User: The target is acyl-coenzyme A thioesterase 13-like isoform X1 from Schistocerca: MARQGASYIAAFAKICTEDKGFIRNLRKVRIISAGEGKCRGELTIAEEHQNPLGTMHGGFMATLVDQMSMFALQTHENRPKAVSVNINVSYFKPATTGDEVIIDARTIRAGKKMAFLEVDLIKKKTGELLVKGSHAVFIVSQKTIS

The starting design is a 64-residue minibinder: MLLADFLSPEDFAIYLAKVQIYRRRIEALRAAGLKPDQFPDSDFEPEETDPDINRIHDKVLRQL

Modelled complex:
């Protein structure tokens, strides 16, 4: 019997540590659970995640929305291949170095042609909503696998 | 990858406009405390006969 949650967690860690590109910025994210179109991660904010004012960089928060929602979608039963159409990000509260952030990514609706994903970033200590993001994606039709 | 990488600006604008209709419906339901999966798929997907969506999907899939 496949251990889908553990398999997804291992794959995420491998990509973030071995890839030479932009995804390495997520290497300090710990995936707590993954499956059924959902993913929960945690991140302790480090200096590398800061903007010059010492708070969590808004572009990095948008990157978490983008990448974590796509990862969540990949855990969906049909494992659709998707391309991005639009991301919306709303920034409600800052986070600073040392804060723990919960990343709660989920597939809200996955159809044959479109999927709609959401990500919440939450300050773990207080439960405060830091960021709400939405991600609309184009679903590539699944082909029969030989 | 981005959908815009596979489409003309005109085709992308057509697709995005339709996507925003469904996104706004989902957002409205969630703001009201309702779950989108309690409603028929037709509320959140284009019809199977939608000629613009079908043409765009076919065009993108031929590139993949």
């Amino acid at each position: 019997m496949a251990r889908q949650g553990a398999s997804y967690i291992a794959a995420f860690a491998k990509i973030c540590t071995e890839d030479k590109g932009f995804i390495r910025n997520l290497r300090k994210v710990r995936i707590i659970s993954a499956g059924e179109g959902k993913c929960r991660g945690e991140l302790t904010i480090a200096e590398e995640h800061q903007n010059p004012l010492g708070t969590m960089h808004g572009g990095f928060m948008a990157t978490l929305v983008d990448q974590m929602s796509m990862f969540a979608l990949q855990t969906h039963e049909n494992r659709p291949k998707a391309v991005s159409v639009n991301i919306n990000v709303s920034y409600f509260k800052p986070a600073t170095t040392g804060d723990e952030v919960i990343i709660d990514a989920r597939t809200i609706r996955a159809g044959k042609k479109m999927a709609f994903l959401e990500v919440d970033l939450i300050k773990k200590k207080t439960g405060e909503l830091l960021v709400k993001g939405s991600h609309a994606v184009f679903i590539v039709s699944q082909k029969t696998i030989s | 990858m981005l959908l815009a990488d596979f489409l003309s600006p005109e085709d992308f604008a057509i697709y995005l406009a339709k996507v925003q209709i469904y996104r706004r419906r989902i957002e409205a339901l969630r703001a009201a405390g309702l779950k989108p999966d309690q409603f028929p798929d037709s509320d959140f997907e284009p019809e199977e006969t939608d000629p613009d969506i079908n043409r765009i999907h076919d065009k993108v899939l031929r590139q993949l």

How does it sit?

Model: Its three helices and N-terminal loop cover a patch of target strands. The binder's L3, Y15, V19, Y22 and I26 meet a hydrophobic surface formed by the target's V83, V85, I108, M114, F116 and F138. Helix 2 lies by R109, and helix 3 reaches K113, F138 and V140. Residues numbered above 64 are always the target's. All structures and binding effects here are computed, with nothing measured.

User: What does L3N do?

Model: L3 rests against target V83, V85 and F138, and its backbone hydrogen-bonds to that of S84. The edit is predicted to be deleterious, and the variant has no reliable placement on the target. A polar amide is probably a poor substitute for leucine among these hydrophobic side chains.

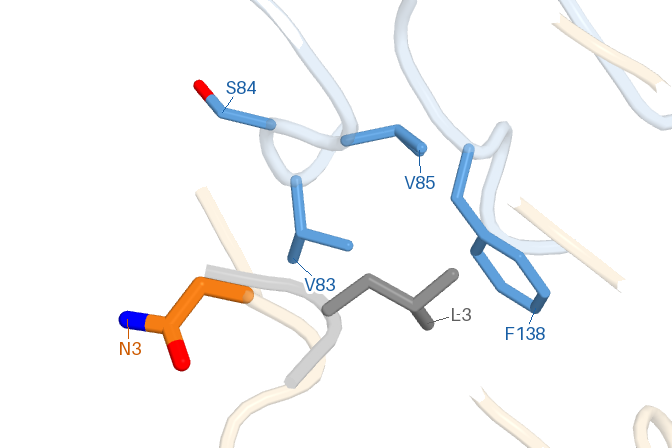
L3N overlaid on the starting pose near target V83, S84, V85 and F138, with the old side chain gray, the new one orange and target residues blue. Dashes in these pictures mark polar contacts in a single prediction; the text counts only contacts that most of the models share.

User: How about R30G?

Model: R30, in helix 1, forms a salt bridge with target E118 but also lies near the positive R106. Removing its side chain is predicted to be neutral, so the starting design remains the running best. Glycine makes no lasting contact. Losing the attraction may be offset by losing the repulsion.

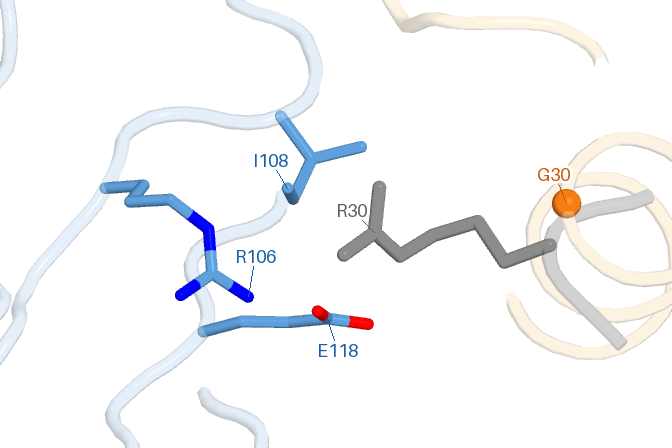
R30G beside target R106, I108 and E118.

User: And E48S with L64F?

Model: E48 grazes target K112 and K113, while the C-terminal L64 leans on V140. The pair is predicted to be neutral. S48 loses touch with the target and F64 still meets V140, suggesting that this edge accepts either hydrophobic side chain.

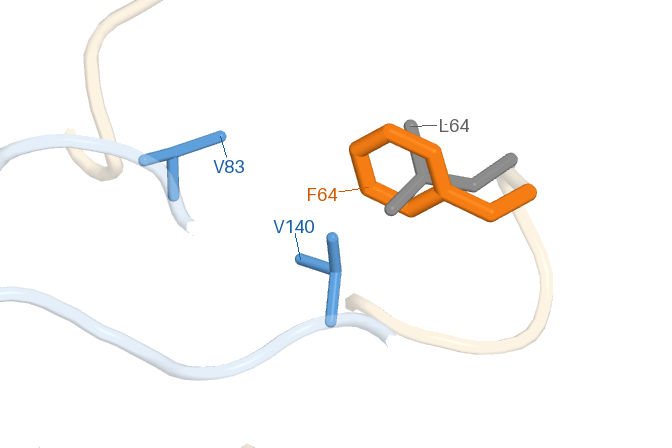
L64F with target V83 and V140.

User: What about F12Y and V60A?

Model: F12 lies against target V85, and V60 against F138. Together the edits are predicted to be neutral. Y12 hydrogen-bonds to the V85 backbone, A60 still reaches F138, and L61 joins it there. The contacts seem to be exchanged without a net gain.

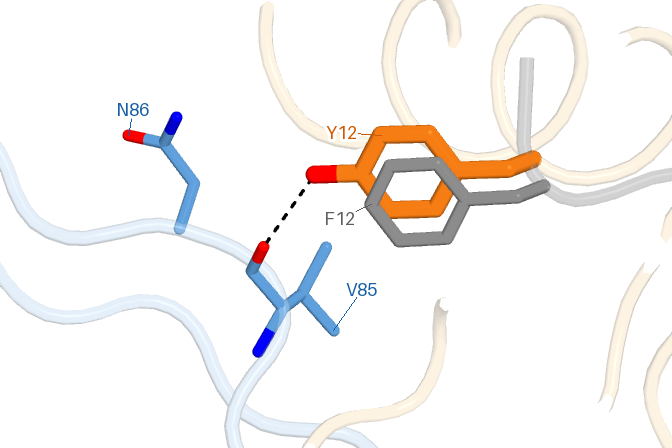
F12Y near target V85 and N86.

User: Does L2H matter?

Model: L2 only brushes target V83 and S84. The prediction is neutral. Histidine just skims S84, so this position probably contributes little.

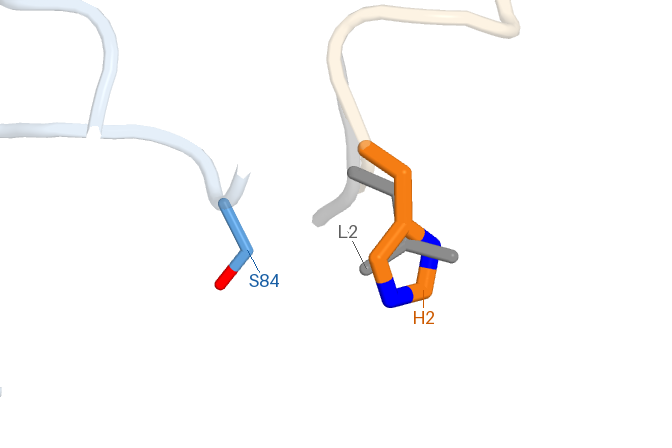
L2H next to target S84.

User: What happens with L3W?

Model: This again replaces the leucine nestled against target V83, V85 and F138. It is predicted to be strongly deleterious, leaving no dependable binding pose. Tryptophan is hydrophobic but probably too bulky. Taken with L3N, it suggests that the site needs both the size and the nonpolar character of leucine.

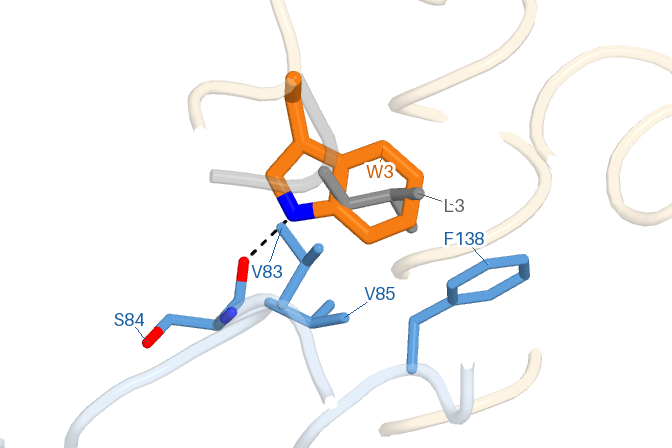
L3W among target V83, S84, V85 and F138.

User: How do E45D and H57M fare?

Model: E45 touches target G111. H57, in helix 3, sits against K113 and F138 and hydrogen-bonds to the K113 backbone. This variant is predicted to be deleterious. D45 falls out of contact, and M57 keeps the packing but not the hydrogen bond. R23 also loses some of its hold on N86 and its contact with F116. Either edit could be responsible.

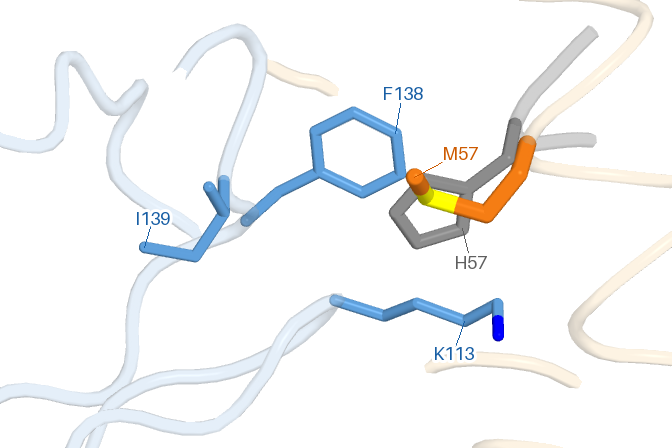
H57M with target K113, F138 and I139.

User: What about R30Q?

Model: The arginine here pairs with target E118 while sitting close to R106. Glutamine is predicted to be beneficial, and this variant becomes the running best. Q30 hydrogen-bonds to E118, although R23 gives up some contact with N86 and F116. An uncharged amide plausibly keeps a link to E118 while avoiding repulsion from R106, whereas glycine removes both.

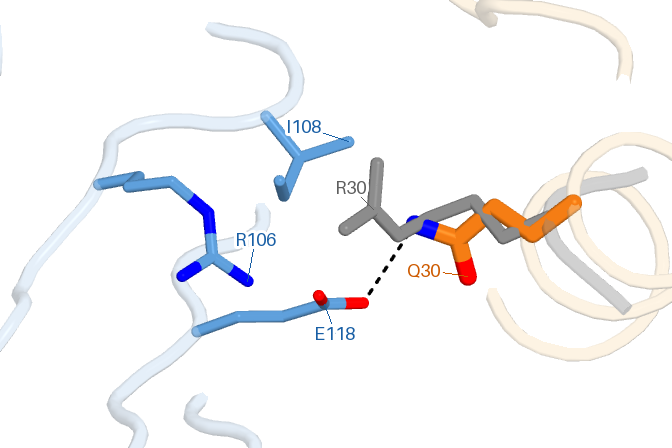
R30Q beside target R106, I108 and E118.

User: On that background, what do I26V, D37E and D41E do?

Model: I26 spans target I108 and F116, D37 grazes R109, and D41 forms a salt bridge with R109. The combination is predicted to be strongly deleterious. V26 reaches only I108, E37 makes no stable contact, and E41 hardly meets R109. V19 also loses F116. Poorer coverage of F116 and the broken salt bridge are both plausible causes, and the edits cannot be separated.

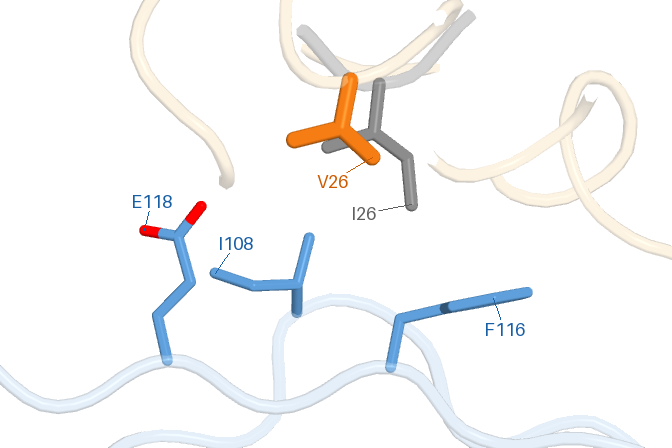
I26V near target I108, F116 and E118.

User: And V19Y?

Model: V19 points from helix 1 onto target M114 and F116. Tyrosine is predicted to be strongly deleterious, and the variant finds no convincing pose. There is probably too little room for a large ring between the helix and the strands.

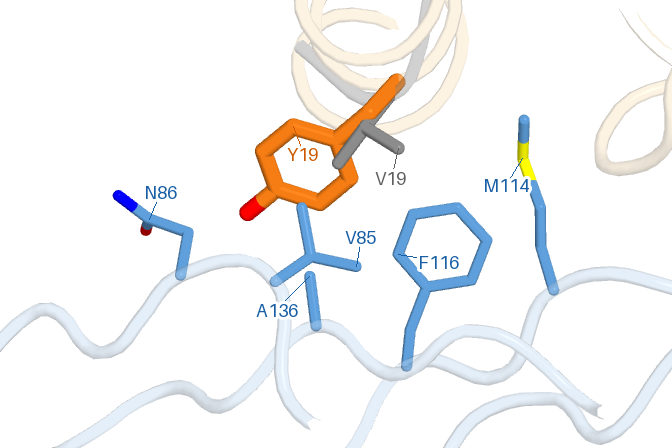
V19Y with target V85, N86, M114, F116 and A136.

User: What does Y15H do?

Model: Y15 lies across target V85, M114 and F138 and hydrogen-bonds to the K113 backbone. The predicted effect is strongly deleterious. H15 touches the same hydrophobic residues but loses the hydrogen bond. Its smaller, more polar ring probably fills the site less well and cannot reach as far as the tyrosine hydroxyl.

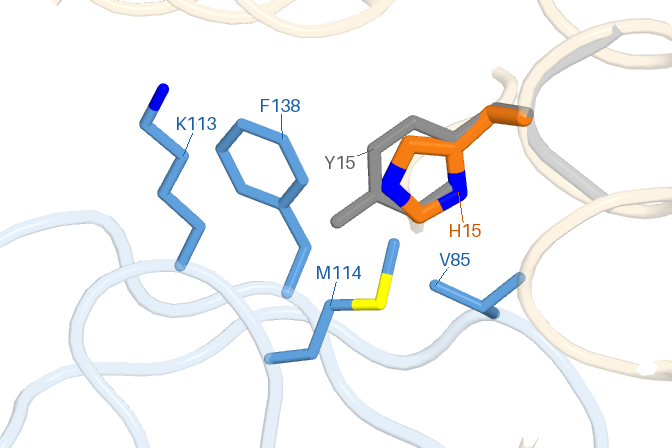
Y15H against target V85, K113, M114 and F138.

User: How about M1V with K18M?

Model: M1 rests on target V83 and makes a backbone hydrogen bond with S84, while K18 only brushes M114. The pair is predicted to be deleterious. V1 scarcely reaches V83 and loses the S84 bond, and M18 remains marginal. The backbones of P36 and F39 also let go of R109. A looser N-terminus may contribute, though neither edit is isolated.

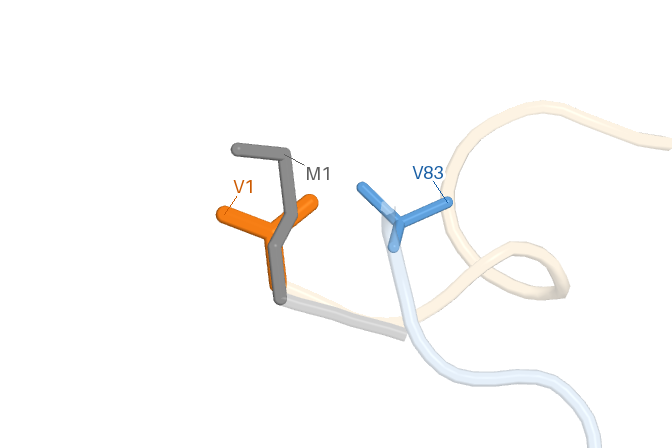
M1V next to target V83.

User: And R23N with Q30N?

Model: R23 hydrogen-bonds to target N86, and Q30 to E118. Together these edits are predicted to be strongly deleterious, with no trustworthy pose. Both side chains become shorter and may no longer reach their partners. Since even glycine is tolerated at 30, suspicion leans toward R23N, but that is an inference.

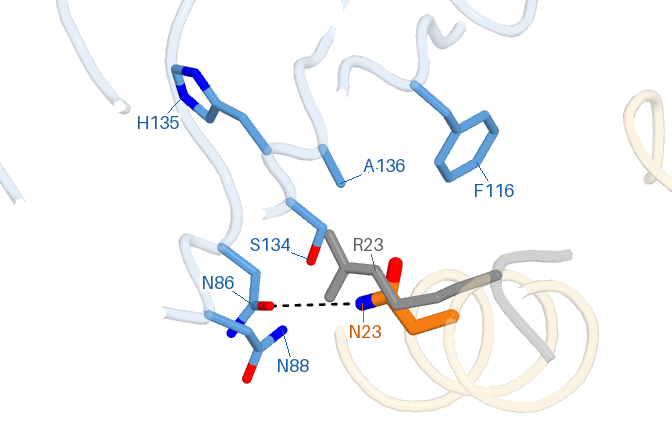
R23N near target N86, N88, F116 and S134.

User: What about R23V with D41W?

Model: These replace the hydrogen bond from R23 to target N86 and the salt bridge from D41 to R109. The variant is predicted to be deleterious. V23 now meets F116, and W41 lies on I108 and R109, but M1 and L3 lose their backbone bonds to S84. The added hydrophobic contact apparently does not repay the lost polar interactions.

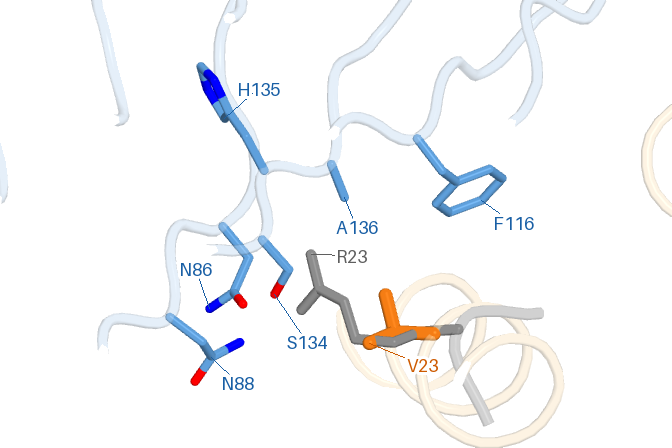
R23V near target N86, N88, F116 and S134.

User: How do L2P, Y15F and V19I fare together?

Model: L2 skims target S84. Y15 covers V85, M114 and F138 and bonds to the K113 backbone, while V19 touches M114 and F116. The set is predicted to be deleterious. P2 stays peripheral, F15 keeps only V85 and F138, and I19 keeps only M114. The missing hydroxyl and extra bulk at 19 may shift helix 1, since F12, L16 and Y22 also lose contacts.

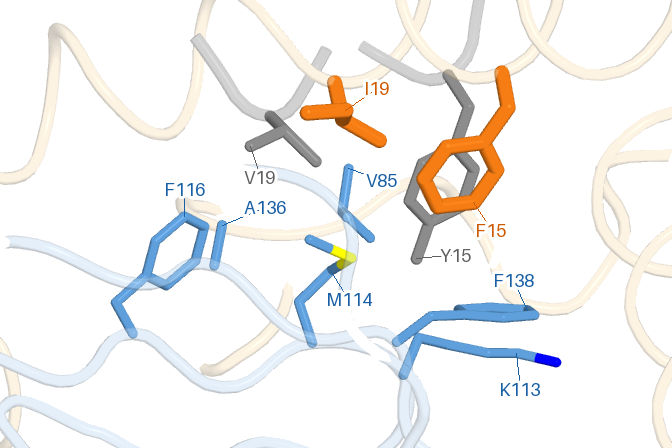
Y15F and V19I with target V85, K113, M114, F116 and F138.

User: What do I21E and A32R do?

Model: Both positions are in helix 1, and neither makes a lasting target contact. The pair is predicted to be beneficial and is carried forward in the running best. The new residues do not engage the target either. Elsewhere, E47 gains a salt bridge to R109 and a hydrogen bond to the K113 backbone, and F39 meets I108, while M1, Y15 and P36 lose hydrogen bonds. Charged residues may suit these positions better, but the contacts do not clearly explain the gain.

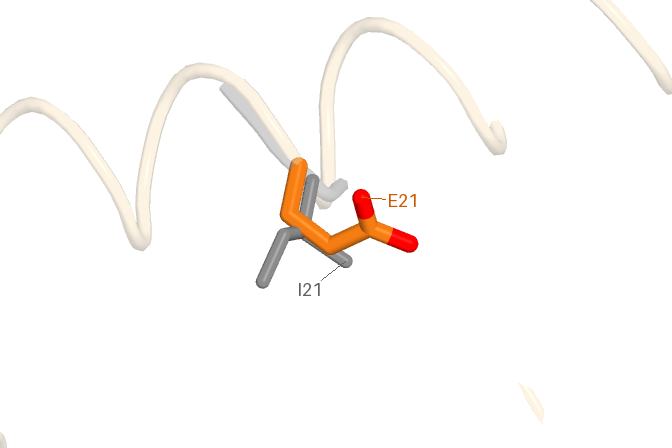
I21E, with no target residue close enough to be drawn.

User: From there, what about M1Q and Y15L?

Model: M1 touches target V83, and Y15 sits on V85, M114 and F138. This variant is predicted to be strongly deleterious. Q1 disengages, while L15 keeps the same hydrophobic partners. L3 loses its backbone bond to S84, F12 leaves V85, and E47 loses its bond to K113. Leucine may fill the site less well than tyrosine, though M1Q could share the blame.

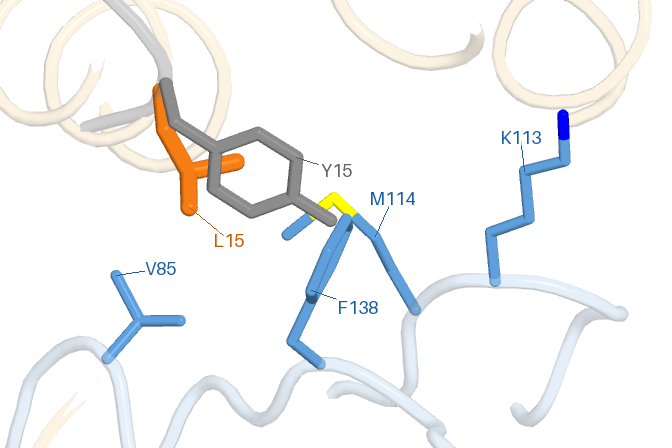
Y15L against target V85, K113, M114 and F138.

User: And V19A, D41E and E47M?

Model: V19 contacts target M114 and F116, and D41 has no stable partner in the running best. E47 forms a salt bridge with R109, lies against K113 and M114, and hydrogen-bonds to their backbones. The combination is predicted to be beneficial and becomes the running best.

A19 keeps M114, M47 settles onto M114 and F116, and E41 takes over the R109 salt bridge. Y15 regains its K113 bond and R23 reaches F116 and the L117 backbone, although L3 loses V85 and S84. A smaller residue at 19 may make room for methionine on the hydrophobic patch. No single edit can take the credit, and D41E also appears in a strongly deleterious variant, so context may matter.

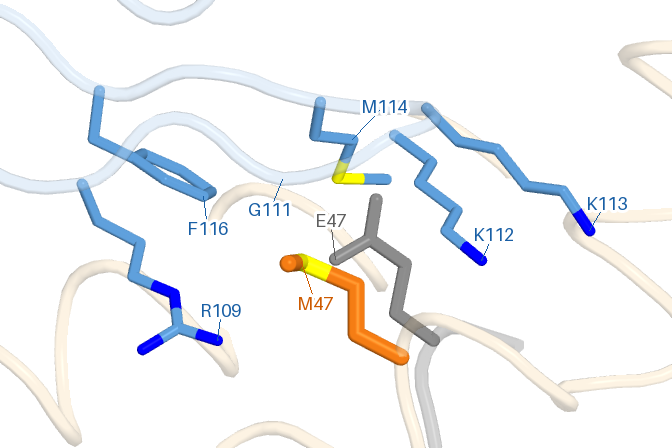
E47M near target R109, K113, M114 and F116.

User: Which design is best overall, and what does this target want?

Model: The best carries V19A, I21E, R30Q, A32R, D41E and E47M. It is predicted to bind far better than the start, with a confidently modelled interface.

Its sequence is: MLLADFLSPEDFAIYLAKAQEYRRRIEALQARGLKPDQFPESDFEPMETDPDINRIHDKVLRQL

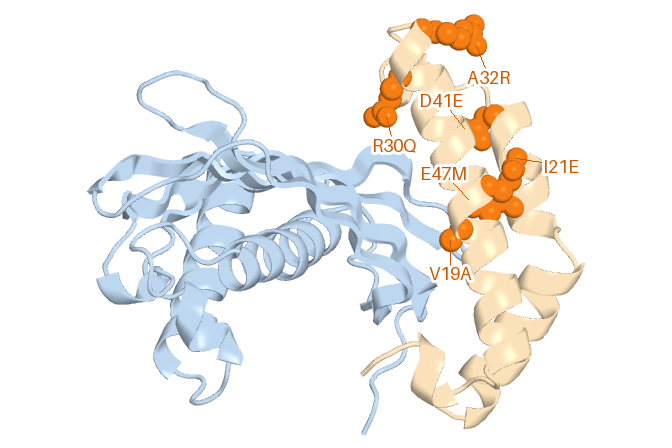
The whole final complex, with the target pale blue, the binder pale orange and side chains that differ from the start as orange spheres.

The predictions favor a closely fitted hydrophobic core. That means leucine at binder position 3 against target V83 and F138, and tyrosine at 15 across V85, M114 and F138, with its hydroxyl within reach of the K113 backbone. Position 19 favors a small side chain, while Y22, I26 and M47 cover F116 and its neighbors I108 and M114.

Around that core, they favor long polar side chains: arginine at 23 reaching L117 and E118, uncharged glutamine at 30 for E118, an acidic partner for R109 such as E41, and histidine at 57 for the K113 backbone. Apart from position 30, the evidence for these comes from combined edits. Positions 2, 12, 48, 60 and 64 tolerate the changes tried.

The predictions argue against asparagine or tryptophan at 3, replacing Y15, a large ring at 19 and a positive charge near target R106. Shortening R23 or I26 also looks risky, though each is seen only alongside other edits.